Biochemist: The starting design is a nanobody against an ABM domain-containing protein from Leotiomycetes.

The target sequence: MSSEVHVVAIITPAPGKETRVRELLSGLADNVKKHETDVSKYQLFEQYDGQGGNVFVVEEIYKDKSTYDAHFKTEYFQKLGEIFPKEGVLAAPLDIKTIKPVGGFATR

The starting nanobody: EVQLLESGGGEVQPGGSLRLSCAASGFTSTNVYASWYRQAPGKQREWVSHIYHVDFIIYAESVKGRFTISRDNAKNTLYLQMSSLRAEDTAVYYCAREVTVNDGSYDVWGQGTLVTVKP

Co-folded model of the target and the binder:
Amino acid sequence: MSSEVHVVAIITPAPGKETRVRELLSGLADNVKKHETDVSKYQLFEQYDGQGGNVFVVEEIYKDKSTYDAHFKTEYFQKLGEIFPKEGVLAAPLDIKTIKPVGGFATR
Amino acid sequence: EVQLLESGGGEVQPGGSLRLSCAASGFTSTNVYASWYRQAPGKQREWVSHIYHVDFIIYAESVKGRFTISRDNAKNTLYLQMSSLRAEDTAVYYCAREVTVNDGSYDVWGQGTLVTVKP
């Protein structure tokens, strides 16, 4: 299926805000699992060996472009766009990249 | 080759307004996001506003409510409407876009446009 959209997002917390960012992203992942049934992967990772601070990574797979676009329009995702700057929890903008498989394997 | 050119900078009094433009030329790709950054003298470059596809927008707290990012896809142009300007908004403003070429992704930056808010 060549219509799937693969995404990696990198989220950089402001210093001292890692716990709050983890809470917010975990809540987002729970909402995606509950409400966005055409999203086949939405997995939150936390870096553990960063120098000067750890980032979060989300690996995402959407059924198609329409499913990907709809994710941004959900109430809970839109709310994060308000919460992140209001609480000052990010050191940088969200880094969201659409990607495609070009080699390797996903599971063994 | 993608090139970005900022314009619209200048001198303005506190409380004034300016509209910055960032025209893109060359290779045009479907990118996820575009943004404005700024750099005051002697300081590190800082993020101002980011617009993602389908117009999901995030502002830095220091400019929220005063600045509006927008884009005109037909003109391939990114805008920053600045209002209620303050002395601390004095900086060189840069636009940036992510572009994809030959299966690689990288950011392209403009040369910057100077905004000076005089007391």

How does it sit?

Structural biologist: All structures and binding outcomes here are computed predictions, not measurements. Numbering runs sequentially along each chain, without an antibody scheme.

CDR2 supplies most contacts. Its H53, V54 and F56 lie along a helical target surface that includes D69, F72 and F77, while its I58 meets target G81, P85 and L94. Binder Y52 hydrogen-bonds to the backbone of target L94, and binder W47 and H50 rest on target P93. Elsewhere, binder V32 touches target I96 and T98, binder Y33 and E98 engage target K97, and binder D103 pairs with target K100.

Biochemist: Might V54T make this a weaker binder?

Structural biologist: Not weaker; it is predicted to be stronger, in fact. Valine touches target D69, F72 and K73, and threonine keeps the first two. It has a similar shape but carries a hydroxyl, which may suit the acidic D69 better. Binder I58, E61 and K64 also gain contacts with target F84, G88 and P85, respectively. This design becomes the parent sequence.

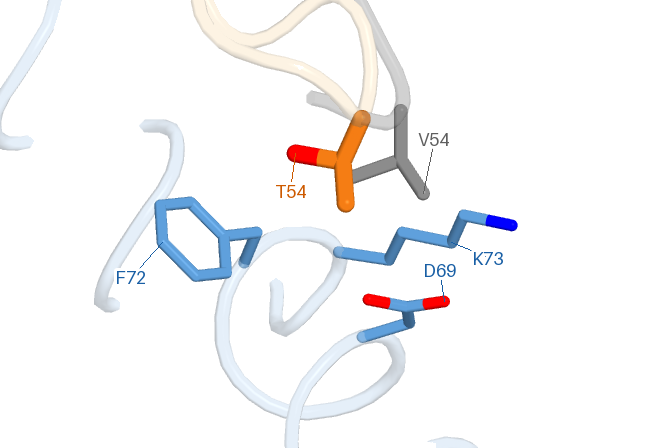
V54T beside target D69, F72 and K73, with the old side chain gray, the new one orange and target residues blue. Here and below, any dashes link polar atoms that lie close in one sampled model; a bond that most other predictions lack is treated as absent in the text.

Biochemist: Summarise the binding consequence of Y52M+F56W.

Structural biologist: Greatly reduced predicted binding, with no reliable pose. Methionine cannot reproduce tyrosine's hydrogen bond to target L94, and tryptophan may be too bulky where phenylalanine fits against target F72, F77, Q78 and G81. Either swap could be responsible, and neither is kept.

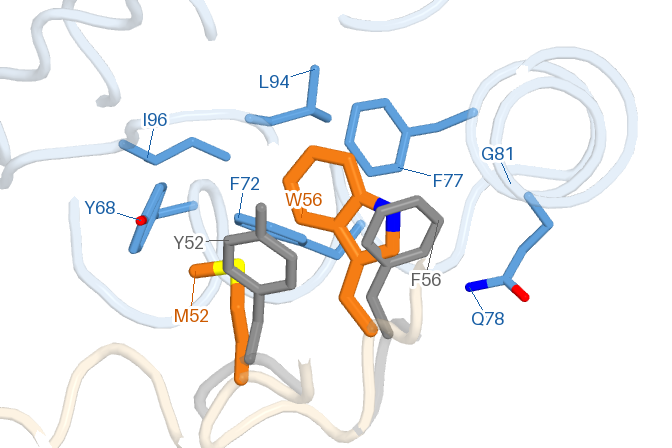
Y52M+F56W laid onto the parent's pose, with target F72, F77, L94 and I96.

Biochemist: True or false: I58M strengthens binding.

Structural biologist: False; modelled binding gets far weaker. Isoleucine leans on target F84, and methionine keeps that contact while reaching target L94 too. The contacts don't explain the loss, although ordering a more flexible side chain could carry a cost.

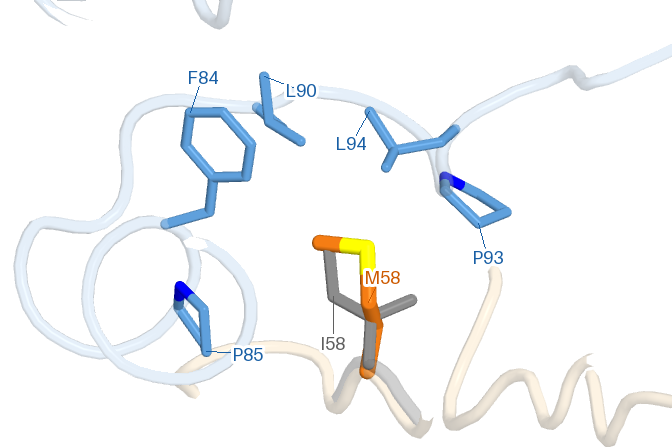
I58M with target F84, P85, L90, P93 and L94.

Biochemist: If the parent sequence acquires T54N+F56A, which way does binding move?

Structural biologist: Steeply downward, the prediction says, and the nanobody finds no clear placement. Alanine removes the ring that covers target F72, F77, Q78 and G81, plausibly leaving a gap. Asparagine also changes the shape facing target D69 and F72, so the blame cannot be assigned.

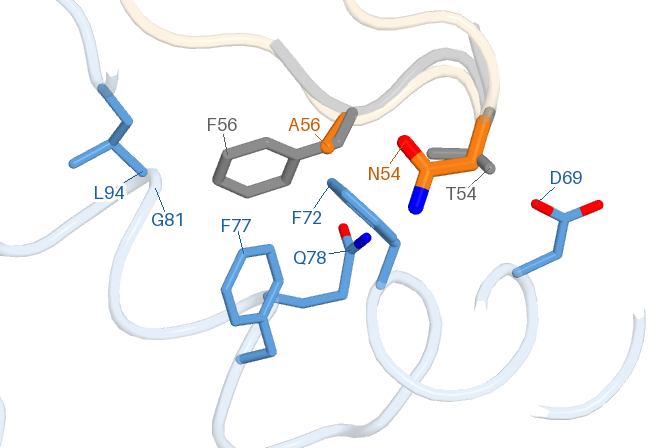
T54N+F56A laid onto the parent's pose, with target D69, F72, F77 and Q78.

Biochemist: Is complex formation favoured or disfavoured by I58W+E98F?

Structural biologist: Strongly disfavoured in the prediction, which yields no dependable arrangement. Tryptophan may overfill isoleucine's place beside target F84. In CDR3, phenylalanine removes the charge that forms a salt bridge with target K97. This design doesn't separate those effects.

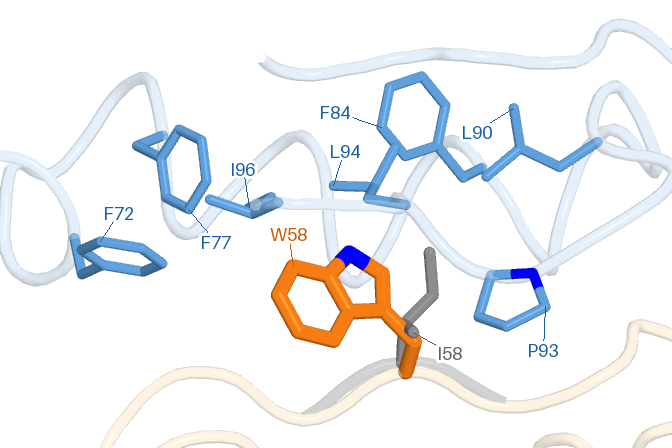
I58W laid onto the parent's pose, with target F84, L90, P93 and L94.

Biochemist: I wonder whether Y52I makes the binder weaker.

Structural biologist: Yes, it is predicted to be far weaker, with its pose unresolved. In the parent sequence, tyrosine lies against target F72, L94 and I96 and hydrogen-bonds to the L94 backbone. Isoleucine is hydrophobic but shorter and has no hydroxyl. This lone swap suggests that greasiness is insufficient here: the ring, the hydrogen bond or both seem to matter.

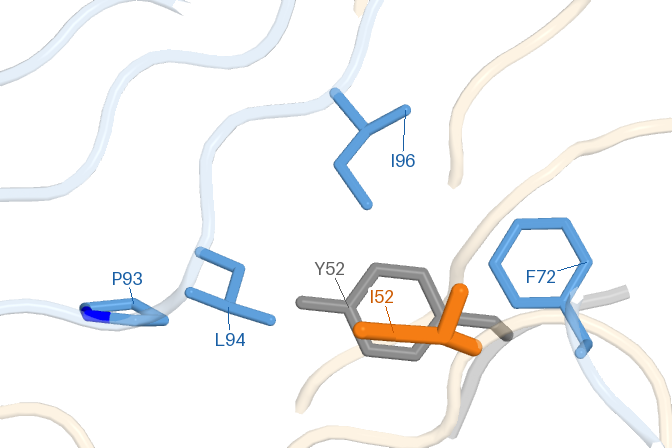
Y52I with target F72, P93, L94 and I96.

Biochemist: How would you sum up T54Y?

Structural biologist: Much reduced binding is expected, and no convincing complex emerges. Threonine sits against D69 and F72 on the target helix. Tyrosine retains a hydroxyl but puts it at the end of a large ring, so I infer that this position has little spare room.

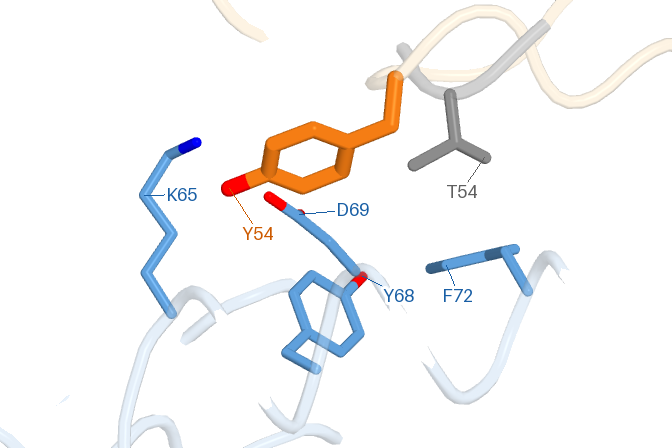
T54Y with target K65, Y68, D69 and F72.

Biochemist: True or false: Y52D+I57L improves binding.

Structural biologist: False; computed binding falls sharply, leaving the orientation uncertain. Aspartate would bring a short, charged side chain to the hydrophobic target F72, L94 and I96. Binder I57 only grazes target G81, so I suspect the lost tyrosine, although the leucine could contribute.

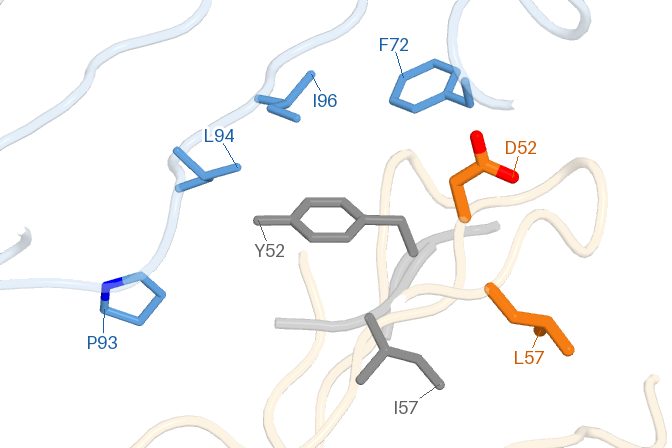
Y52D+I57L with target F72, P93, L94 and I96.

Biochemist: Suppose the parent sequence takes on H53Q+F56Y. Where does binding go?

Structural biologist: A long way down in the prediction, with no settled pose. Binder H53 only brushes target K65 and D69 in this parent, whereas binder F56 nestles against target F72, F77, Q78 and G81. An added hydroxyl might be hard to bury there, but the glutamine cannot be ruled out.

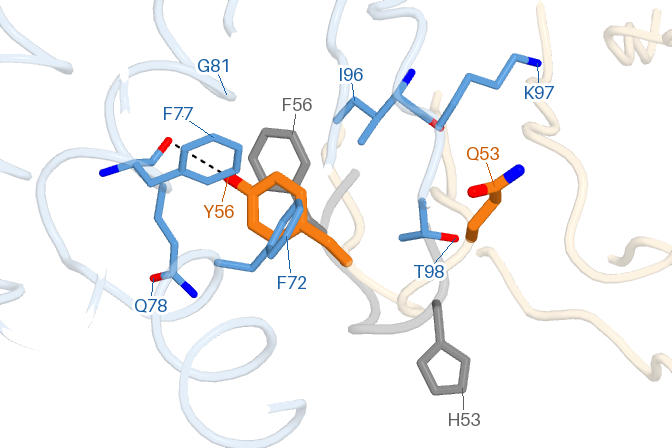
H53Q+F56Y with target F72, F77, Q78 and G81.

Biochemist: Does I57N+E98I favour or disfavour the complex?

Structural biologist: It is predicted to disfavour it heavily, and no placement is trustworthy. Isoleucine at binder position 98 cannot keep the salt bridge to target K97. Binder I57 hardly meets target G81, but a polar replacement might disturb the shape of CDR2. Either could matter.

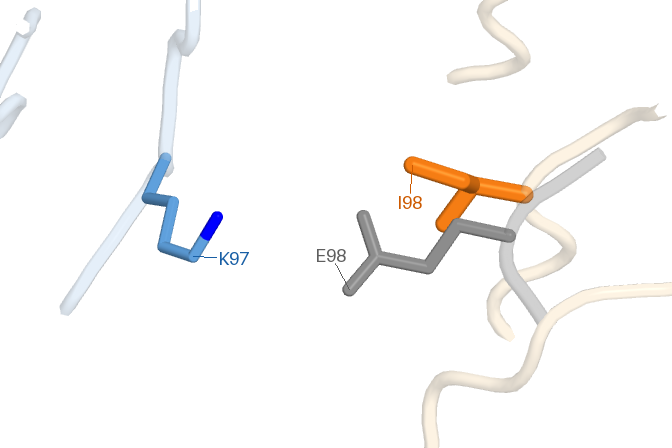
E98I with target K97.

Biochemist: Could you tell me whether H50W+Y59L weakens the binder?

Structural biologist: Yes, greatly, according to the prediction, which offers no firm binding mode. Binder H50 rests on target P93, and the larger tryptophan may push that loop away. Binder Y59 only skims target P85, though its ring could help support the nanobody itself.

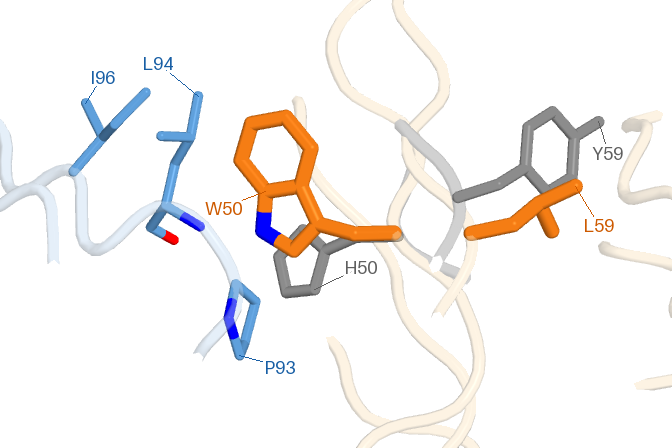
H50W+Y59L with target P93, L94 and I96.

Biochemist: Summarise what I58L+G104R does to binding.

Structural biologist: Enhanced predicted binding, and both swaps join the parent sequence. Leucine keeps isoleucine's contact with target F84 and adds target L94. Methionine reaches the same residues and fares poorly, so any benefit presumably lies in leucine's branched shape. Binder position 104, in CDR3, makes no lasting target contact as glycine or arginine, but neither swap can take sole credit.

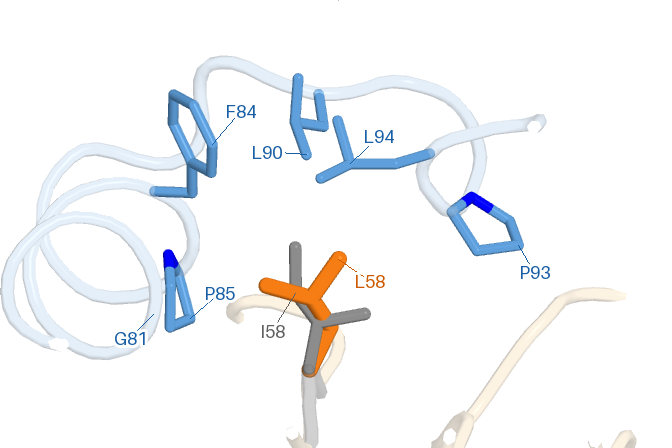
I58L with target G81, F84, P85 and L94.

Biochemist: True or false: F56V+E98R strengthens binding.

Structural biologist: False; it is modelled as much weaker, without a well-defined complex. Valine is probably too short to replace the ring across target F72, F77, Q78 and G81. Binder E98 has no persistent contact in the current parent, although arginine there might be repelled by target K97.

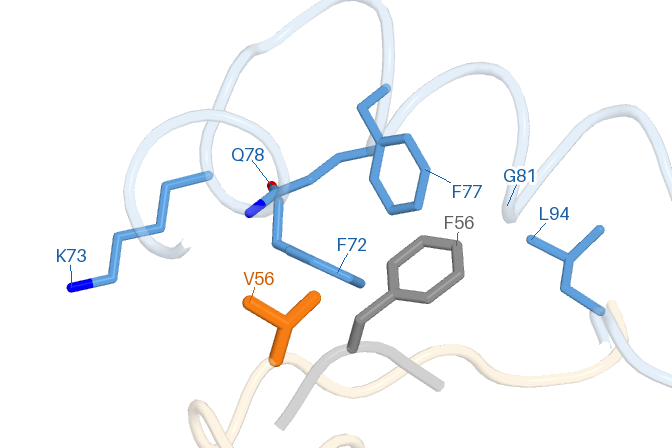
F56V with target F72, F77, Q78 and G81.

Biochemist: If the parent sequence gains Y52P, which direction does binding take?

Structural biologist: Sharply downward, by the prediction, and the nanobody cannot be placed reliably. Proline gives up both the ring lying on target L94 and I96 and the hydrogen bond to the L94 backbone. It may also distort CDR2.

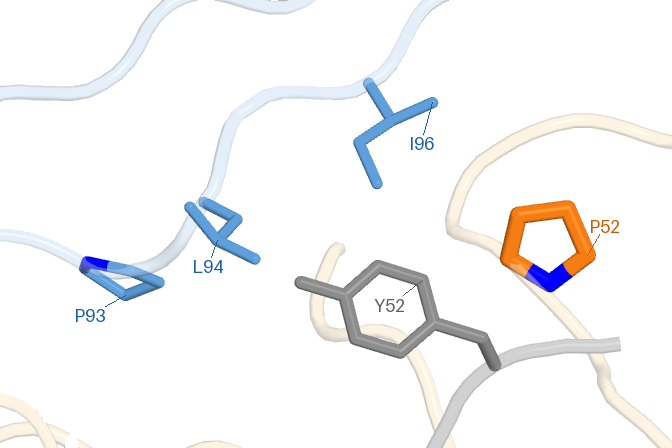
Y52P with target P93, L94 and I96.

Biochemist: Is complex formation favoured by H53K+Y59K, or disfavoured?

Structural biologist: Strongly disfavoured, as computed. In this parent, binder H53 sits against target Y68 and F72 and hydrogen-bonds to target D69. Lysine loses all that and merely brushes target T98, so an opposite charge does not guarantee pairing with D69. Binder position 59 skims target P85 before and after. The contacts point to the lost histidine, without isolating it.

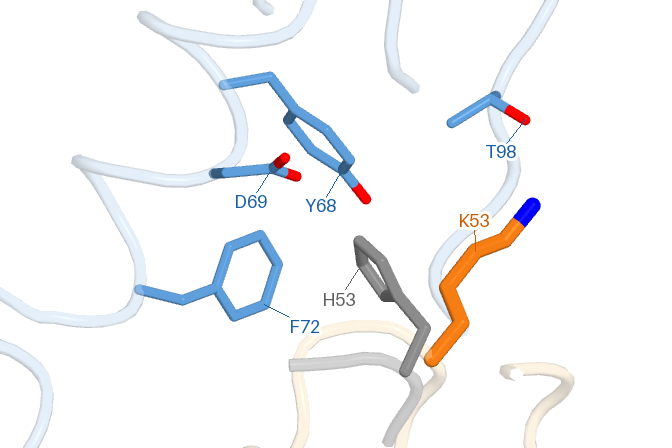
H53K with target Y68, D69, F72 and T98.

Biochemist: I wonder if H50Y+T54R gives a weaker binder.

Structural biologist: Yes, a far weaker one is predicted. Tyrosine keeps histidine's contact with target P93, but arginine loses threonine's hold on target D69 and F72. Binder F56 shifts from target F72 and Q78 to L94, and binder E61 leaves target P85. New contacts, including a hydrogen bond from binder K64 to that proline's backbone, apparently don't compensate. The added bulk may displace CDR2.

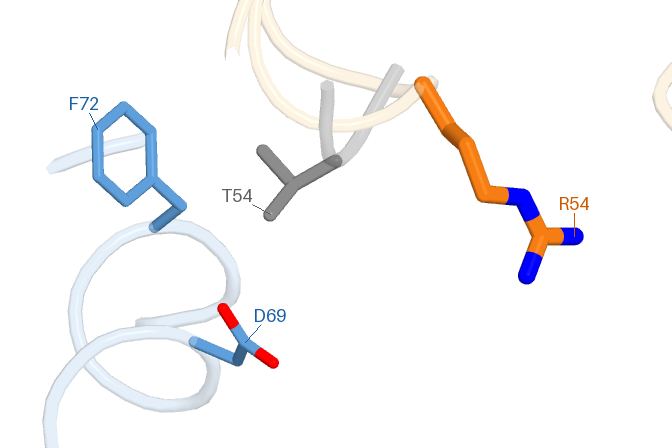
T54R with target D69 and F72.

Biochemist: What is the binding consequence of Y33N+T100K?

Structural biologist: Enhanced binding in the prediction, so both swaps are kept. Neither binder position, 33 in CDR1 or 100 in CDR3, holds a consistent target contact in the parent sequence or in this design. Binder L58 gains a contact with target G81, which could reflect a small repositioning, but the contacts don't really explain the improvement.

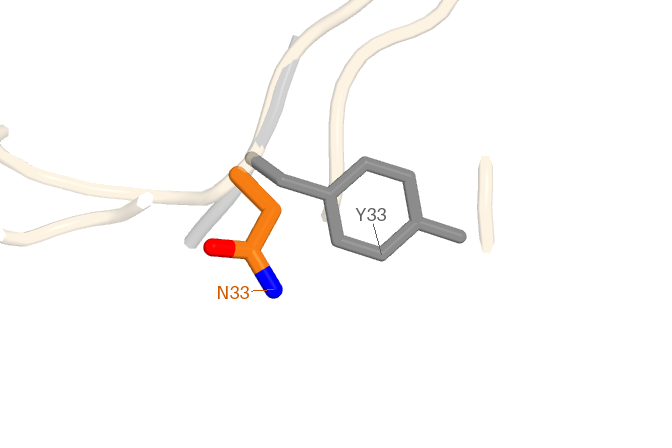
Y33N, with no target residue close enough to be drawn.

Biochemist: Which design comes out best overall?

Structural biologist: The one carrying Y33N+T54's earlier swap and their partners, in full Y33N+V54T+I58L+T100K+G104R. It is predicted to bind far better than the starting design, with a well-defined interface.

Its sequence: EVQLLESGGGEVQPGGSLRLSCAASGFTSTNVNASWYRQAPGKQREWVSHIYHTDFILYAESVKGRFTISRDNAKNTLYLQMSSLRAEDTAVYYCAREVKVNDRSYDVWGQGTLVTVKP

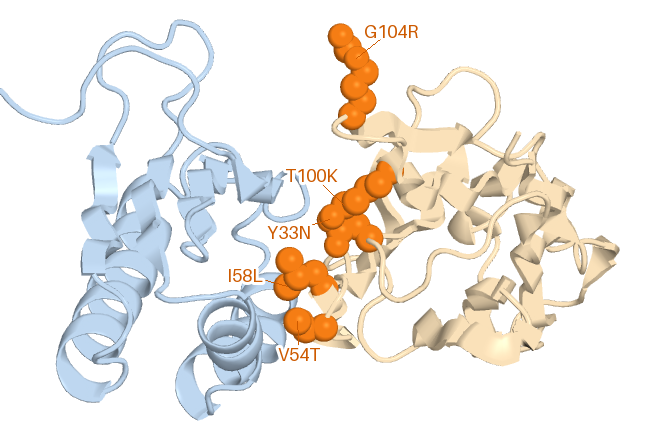
The whole final complex, with the target pale blue, the binder pale orange and side chains that differ from the start as orange spheres.

Biochemist: So what does this target want from a binder?

Structural biologist: The predictions favour a closely fitted CDR2 spanning the target's helical surface and the loop around L94. On the binder, they favour tyrosine at 52, which covers target F72, L94 and I96 while hydrogen-bonding to the backbone, and phenylalanine at 56, against target F72, F77, Q78 and G81. Histidine at 53 and a compact threonine at 54 suit the mixed polar and aromatic surface at target D69 and F72. Binder position 58 appears to need a medium-sized, branched hydrophobic side chain, such as leucine, beside target F84.

Around that core, binder W47 and H50 cover target P93, binder E61 meets target P85 and G88, and binder K64 forms a salt bridge with target E82.

The predictions argue most directly against losing the binder's Y52, placing a large side chain at 54 or using methionine at 58. Designs that replace its H50, H53, F56, I57, Y59 or E98 also fare much worse, but those swaps always come in pairs, so their individual costs remain uncertain.